# Mutating a helical minibinder against dUTPase

The target is dUTPase, an enzyme that hydrolyses dUTP and so helps keep uracil out of DNA.

Target sequence: MNLKKLFELQRQLDERIEQEHPRQDGEDRLEKKILALAVEVGELANETRCFKFWSVKPPSEQAVILEEYADVLRFGLSIGLDILDEMYLDFFPFHWDNITRQFIEIFARIGELGFVIKTGGKRWIKYEYEQLMRLIFGLAPLLGFTWEQVMDAYLRKNAINYERQDSGVY

The starting binder is a 73-residue miniprotein: SKEIEEIDKKIEFLEKFVQNELKRVLIWVKERSSDSPESREQVKLEADYVGKYLSPFYEEIKELKEKREKLKQ

Backbone model:
């Protein structure tokens, strides 16, 4: 899994958003991104229907679930760009055997992250962020997605094309 | 002193934090539904990860305890 490339692509998207929607003086977008992530995780859980023991309705189609997963991934990466001094890639996905428990643990880490960005040092903030992202990445195989599927969905969502650049012609 | 009290609060917090993270891993190991070779490898990988990423917190606790002892002199 190439997290360096994912963060670089997200950085380009975030820069375009900043150009189109310049922040106001003193605006703190980090908390807004954390709330947006929580909302997107909730929307993803709704599409899986994993917690709806009272319903026989099937989960949403895989394409719909994958689109919501890509939204979660985008906000997760964007938060990392605001928090991390260096993009390093030596952590790995982590998951429980239960999808509902996985979502509960993701929400728990979102809450801890929201707290520690106000009160913690950089080491603690980085730790909570990494645990959150390990769970988000670990959710993909629980939902039945390969990393190729996740990458393709992320790229389509961001409207960013992978192209090799051998030499410069604009 | 007030400085010693602040150090004691940091030590207590960090020790509880580390204990809670270790407990979370223990619960995860107990709740696993499979004893496959793949599952056992995942446990080994997580044990290595936990050791690597909690180590800086253990070092901070050690440094705080040393600082506290110097202040008592």
């Amino acid at each position: 899994m190439n997290l360096k490339k994912l963060f670089e692509l997200q950085r380009q998207l975030d820069e375009r958003i900043e150009q189109e929607h310049p922040r106001q003086d003193g605006e703190d977008r980090l908390e807004k991104k954390i709330l947006a992530l929580a909302v997107e995780v909730g929307e993803l859980a709704n599409e899986t229907r994993c917690f709806k023991f009272w319903s026989v309705k099937p989960p949403s189609e895989q394409a719909v679930i994958l689109e919501e997963y890509a939204d979660v991934l985008r906000f997760g990466l964007s938060i990392g760009l605001d928090i991390l001094d260096e993009m390093y890639l030596d952590f790995f996905p982590f998951h429980w055997d239960n999808i509902t428990r996985q979502f509960i643990e993701i929400f728990a880490r979102i809450g801890e992250l929201g707290f520690v960005i106000k009160t913690g040092g950089k080491r603690w903030i980085k730790y909570e962020y990494e645990q959150l992202m390990r769970l988000i990445f670990g959710l993909a195989p629980l939902l039945g997605f390969t990393w190729e599927q996740v990458m393709d969905a992320y790229l389509r969502k961001n409207a960013i094309n992978y192209e090799r650049q051998d030499s410069g012609v604009y | 002193s007030k400085e010693i009290e602040e150090i004691d609060k940091k030590i207590e917090f960090l020790e509880k934090f580390v204990q809670n993270e270790l407990k979370r891993v223990l619960i995860w190991v107990k709740e696993r539904s499979s004893d496959s070779p793949e599952s056992r490898e995942q446990v080994k990988l997580e044990a290595d990860y936990v050791g690597k990423y909690l180590s800086p917190f253990y070092e901070e606790i050690k440094e705080l305890k040393e600082k506290r002892e110097k202040l008592k002199q």

The target site combines a loop bearing Phe92, Phe94 and Trp96 with a helical surface where Phe115, Trp124 and Tyr127 lie among charged residues, including Glu105, Arg109, Arg123 and Arg134. The binder faces it with two helices.

All structures and outcomes here are computational predictions rather than experimental measurements. Each design is made from, and compared with, the current lead, which is initially the starting binder.

## R24F

With R24F, the modelled interface deteriorates sharply. Arg24, on binder helix 1, forms a salt bridge with target Glu105, though it also lies near the like-charged Arg109. Phenylalanine cannot supply that bridge, a plausible reason for the loss, but the mutant has no reliable predicted placement to inspect.

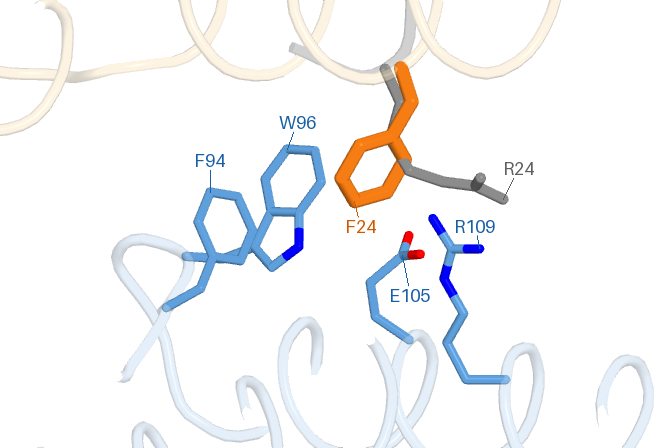
R24F beside target Phe94, Trp96, Glu105 and Arg109, with the old side chain gray, the new one orange and target residues blue. Dashes in these pictures mark polar contacts in a single prediction; some don't hold up in repeat predictions, and the text doesn't count them.

## D8E+F17H+A47T+Y49F

The modelled interface deteriorates under D8E+F17H+A47T+Y49F. In the lead, binder Asp8 and Ala47 make no consistent target contact, while Phe17 rests against target Trp124 and Tyr127, and Tyr49 hydrogen-bonds to target Gln131. Histidine is more polar than phenylalanine, and Y49F removes a hydroxyl. Either could matter, but the binding geometry is uncertain and neither is tested alone.

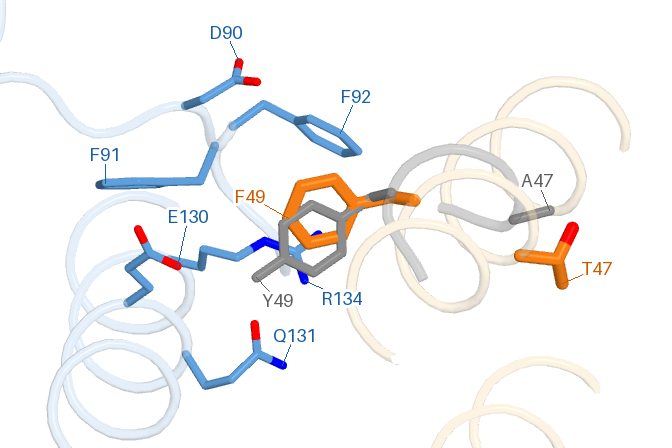
Y49F and A47T near target Phe91, Phe92, Gln131 and Arg134.

## R24A+W28F

R24A+W28F makes the modelled interface deteriorate badly. Binder Trp28, on helix 1, normally lies against target Phe94 and Trp96 and hydrogen-bonds to the His95 backbone. Phenylalanine lacks the indole NH for that bond, and alanine cannot replace Arg24's salt bridge. No dependable docked structure emerges, so these explanations are inferences.

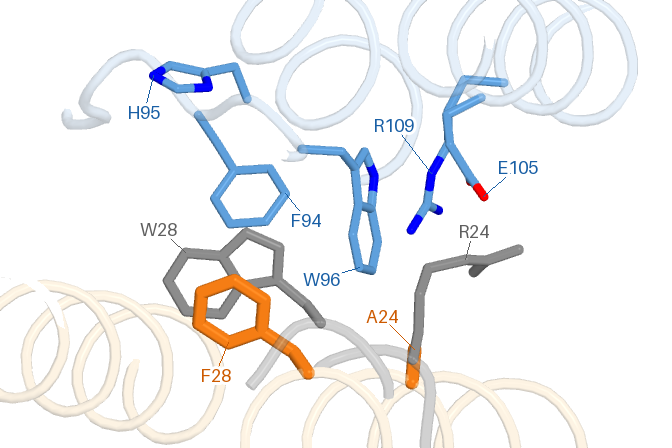
W28F and R24A near target Phe94, His95, Trp96 and Glu105.

## L14G+P56L

L14G+P56L improves the modelled interface and becomes the current lead. Binder Leu14 had no stable target contact, and Gly14 only grazes target Trp124. On helix 2, Leu56 keeps proline's packing against target Arg123 but loses its backbone hydrogen bond. Binder Phe13 now reaches target Phe115, and Phe17 reaches Glu128. Removing a proline may regularize the helix, or glycine may allow a closer approach; the pair does not distinguish these ideas.

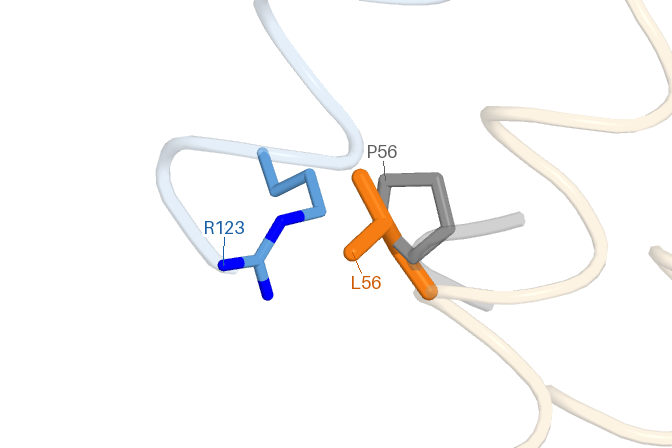
P56L beside target Arg123.

## F17W+R24Q

A large deterioration of the modelled interface follows F17W+R24Q. Binder Trp17 preserves the packing on target Trp124, Tyr127 and Glu128 and adds a hydrogen bond to Glu128. Neutral Gln24, however, loses the Glu105 salt bridge and finds no lasting partner, and binder Ile27 and Trp28 lose contacts with the target loop. Arginine's removal is a likely contributor, although the bulkier Trp17 may share responsibility.

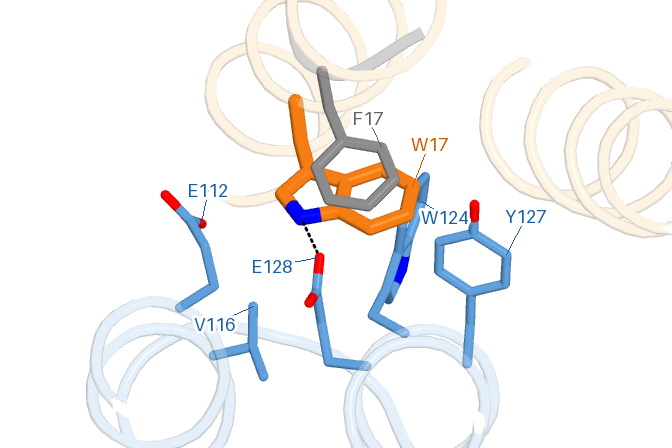
F17W among target Glu112, Trp124, Tyr127 and Glu128.

## I27W+F57M

With I27W+F57M, the modelled interface deteriorates greatly. Binder Trp27 retains isoleucine's contact with target Trp96 and extends to Arg101, but binder Trp28 and Ser33 lose their hydrogen bonds to the target loop. On helix 2, Met57 still meets target Trp124 and Tyr127 while giving up phenylalanine's contact with Arg123. Crowding at the loop and the loss of a flat ring are both possible causes.

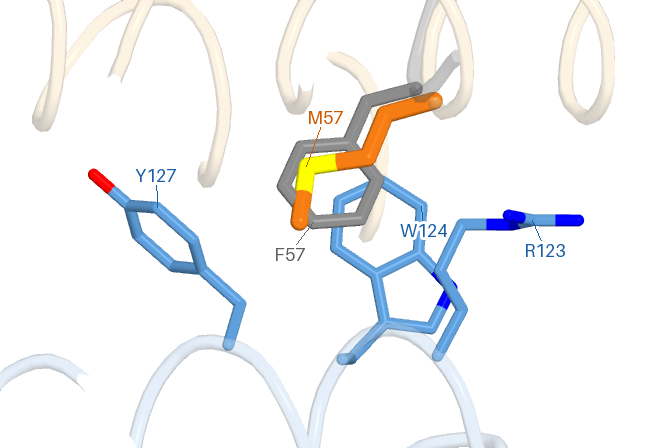
F57M beside target Arg123, Trp124 and Tyr127.

## E60D

The modelled interface improves with E60D, which is carried forward. Binder Glu60, on helix 2, packed against target Arg123, formed a salt bridge with it and hydrogen-bonded to Trp124. Aspartate keeps only the bridge, so the contacts do not explain the gain. A shorter side chain may give up less flexibility when it pairs with arginine.

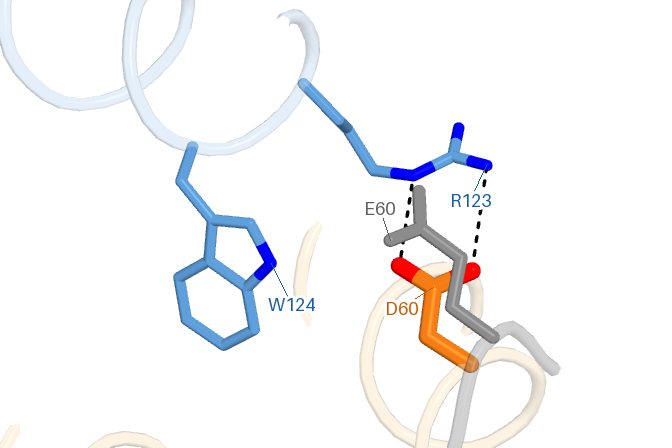
E60D beside target Arg123 and Trp124.

## R24L+W28H+Y49F+L56Y

R24L+W28H+Y49F+L56Y causes the modelled interface to deteriorate severely. Together these mutations remove the binder's charge opposite target Glu105, shrink the ring against Phe94 and Trp96, delete a hydroxyl now bonded to Glu130 and add bulk beside Arg123. The complex is too uncertain to reveal new contacts or single out a cause.

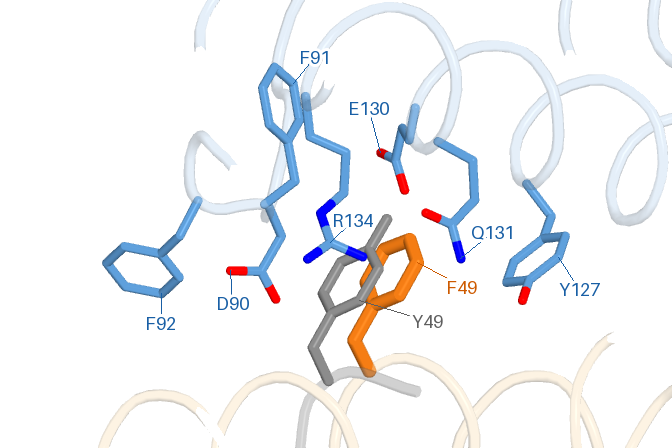
Y49F near target Phe92, Glu130, Gln131 and Arg134.

## G14D+F57Y

Under G14D+F57Y, the modelled interface deteriorates markedly. Binder Asp14 presses against target Trp124, which glycine only brushed. Tyr57 keeps phenylalanine's packing and adds a hydrogen bond to the target Arg123 backbone. The added contacts evidently do not help overall. Burying a carboxylate or hydroxyl means stripping away water, and that cost may go unpaid here.

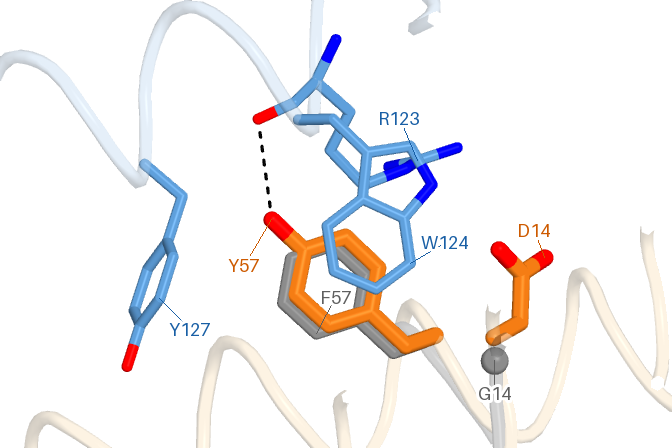
F57Y and G14D around target Arg123, Trp124 and Tyr127.

## F13W+Y53W

F13W+Y53W improves the modelled interface, giving a new lead. On binder helix 1, Phe13 touched target Phe115, whereas Trp13 also covers Val116 and Trp124. On helix 2, Trp53 keeps tyrosine's packing on target Tyr127 and its hydrogen bond to Glu130, trading a hydrogen bond to Lys126 for packing along Lys126 and Arg123. Broad rings suit both hydrophobic patches and the carbon stems of basic residues, so either mutation could contribute.

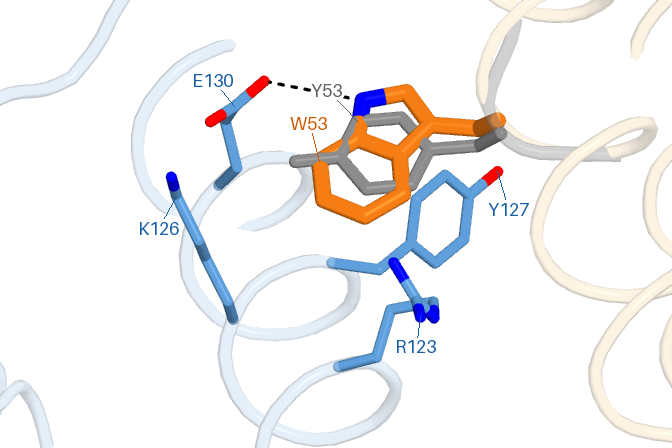
Y53W among target Arg123, Lys126, Tyr127 and Glu130.

## F17Y

F17Y leaves the modelled interface essentially unchanged, and the lead keeps phenylalanine. Binder Tyr17 retains the ring's packing, reaches target Glu112 and hydrogen-bonds to Glu128. Meanwhile, a salt bridge that binder Arg24 makes with Glu112 in this lead disappears. The gains and losses may roughly cancel.

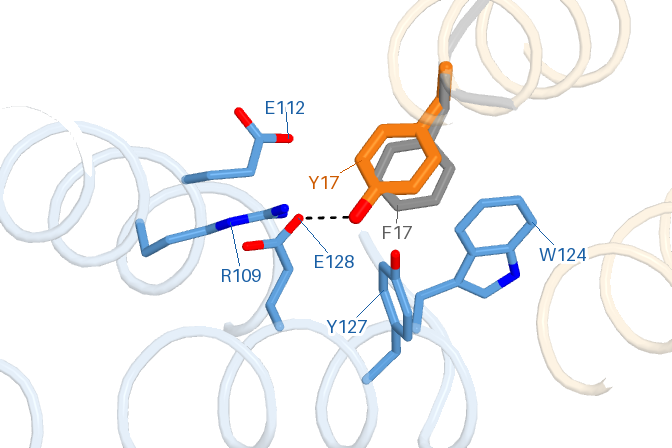
F17Y among target Glu112, Trp124, Tyr127 and Glu128.

## W28R

The modelled interface deteriorates steeply with W28R. Binder Arg28 still lies against target Phe94 and Trp96, but it loses the His95 backbone hydrogen bond and brings positive charge near target Arg109 and Arg134. The salt bridges from binder Arg24 to target Glu105 and from binder Glu31 to target Arg101 also vanish. This single mutation suggests that a neutral indole suits the loop and helps position its neighbours.

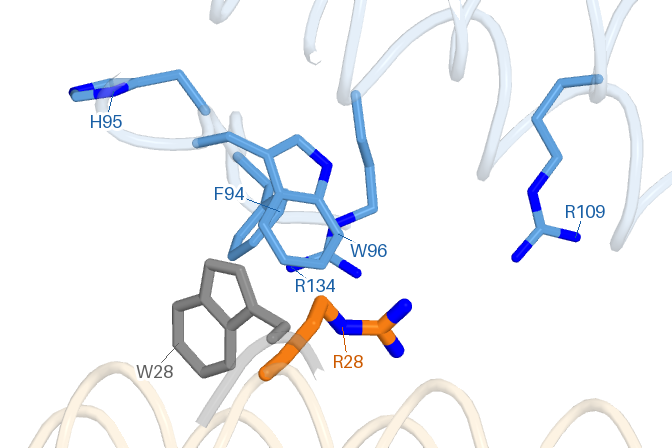
W28R near target Phe94, His95, Trp96, Arg109 and Arg134.

## W28I+D60E

W28I+D60E also makes the modelled interface deteriorate. Binder Ile28 keeps the contacts with target Phe94 and Trp96 but cannot hydrogen-bond to His95 through its side chain. Glu60 bonds to target Trp124 while losing aspartate's packing and salt bridge with Arg123. Both losses fit earlier results, and their shares cannot be separated.

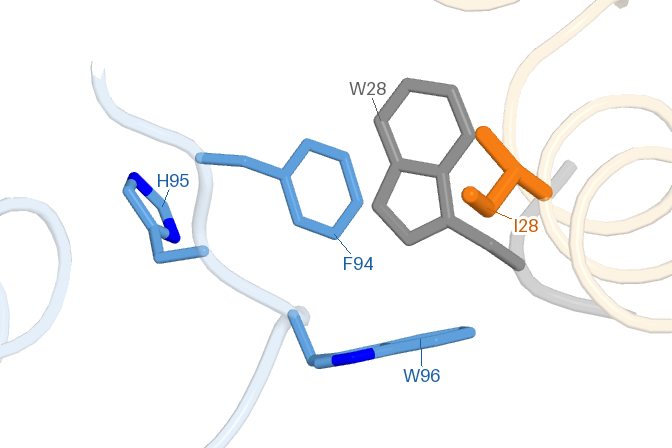
W28I beside target Phe94, His95 and Trp96.

## E6L+F17Y+L26A+L45K

With E6L+F17Y+L26A+L45K, the modelled interface improves, and this design takes the lead. Binder positions 6 and 26 have no persistent target contact before or after. Tyr17 again hydrogen-bonds to target Glu128, and on helix 2 Lys45 lies against target Phe92, which leucine hardly reached. Binder Asp60 and Ile61 gain contacts with target Trp124. Since F17Y alone made little difference, the benefit probably involves the other mutations, alone or in combination with it.

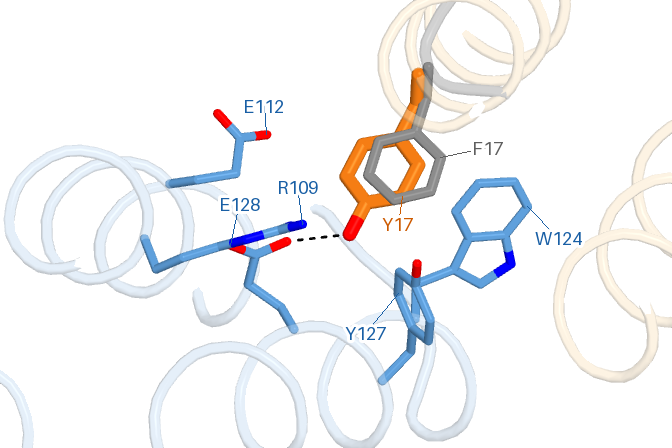
F17Y near target Arg109, Glu112, Tyr127 and Glu128.

## Y17F+W53Y

Y17F+W53Y restores two starting residues, and the modelled interface deteriorates. Binder Phe17 loses the Glu112 contact and Glu128 hydrogen bond on the target. Tyr53 hydrogen-bonds to target Lys126 and Glu130 but gives up tryptophan's packing along Arg123 and Lys126. The earlier tie at position 17 points toward position 53 as the cause, although that tie arose in a different background.

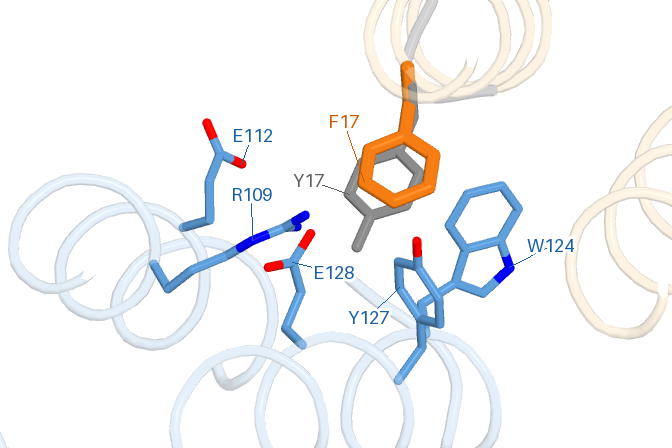
Y17F among target Glu112, Trp124, Tyr127 and Glu128.

## E21K

E21K brings a large deterioration of the modelled interface. Binder Glu21, on helix 1, forms a salt bridge with target Arg109 and both packs against and hydrogen-bonds to Tyr127. Lysine keeps the Tyr127 contacts, but loses the bridge and sits near target Arg134. The reversed charge probably clashes with this arginine-rich patch.

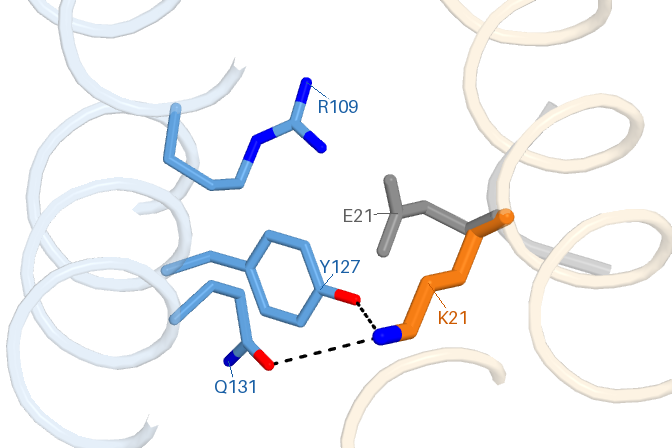
E21K near target Arg109, Tyr127 and Gln131.

## The resulting design

The best design carries E6L+F13W+L14G+F17Y+L26A+L45K+Y53W+P56L+E60D. Its modelled interface is greatly improved over the start and is predicted with confidence.

Final sequence: SKEIELIDKKIEWGEKYVQNELKRVAIWVKERSSDSPESREQVKKEADYVGKWLSLFYEDIKELKEKREKLKQ

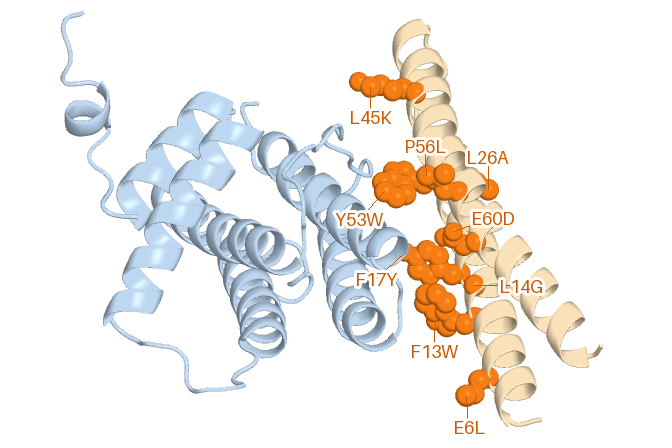
The final complex, with the target pale blue, the binder pale orange and side chains that differ from the start as orange spheres.

## What this target asks of a binder

The predictions favor aromatic coverage of the target's helical surface. Binder Trp13 covers target Phe115, Val116 and Trp124, while Trp53 and Phe57 gather around Arg123 and Tyr127. Binder position 17 accepts phenylalanine or tyrosine. At the target loop, the preferred residue is binder Trp28, which combines packing with a backbone hydrogen bond. Binder Tyr49 links target Phe92 to Glu130 and Gln131, though its contribution is never isolated.

They also favor matched charges: binder Glu21 opposite target Arg109, Arg24 opposite Glu105, and the short Asp60 opposite Arg123. Binder Glu31 and Glu46 pair with target Arg101 and Arg134 but remain untested.

The clearest things to avoid, according to the models, are positive charge at binder position 21 or 28 and loss of Arg24. Extra bulk at 27, a charge at 14 and replacement of Phe57 are also suspect, though they appear only in combinations.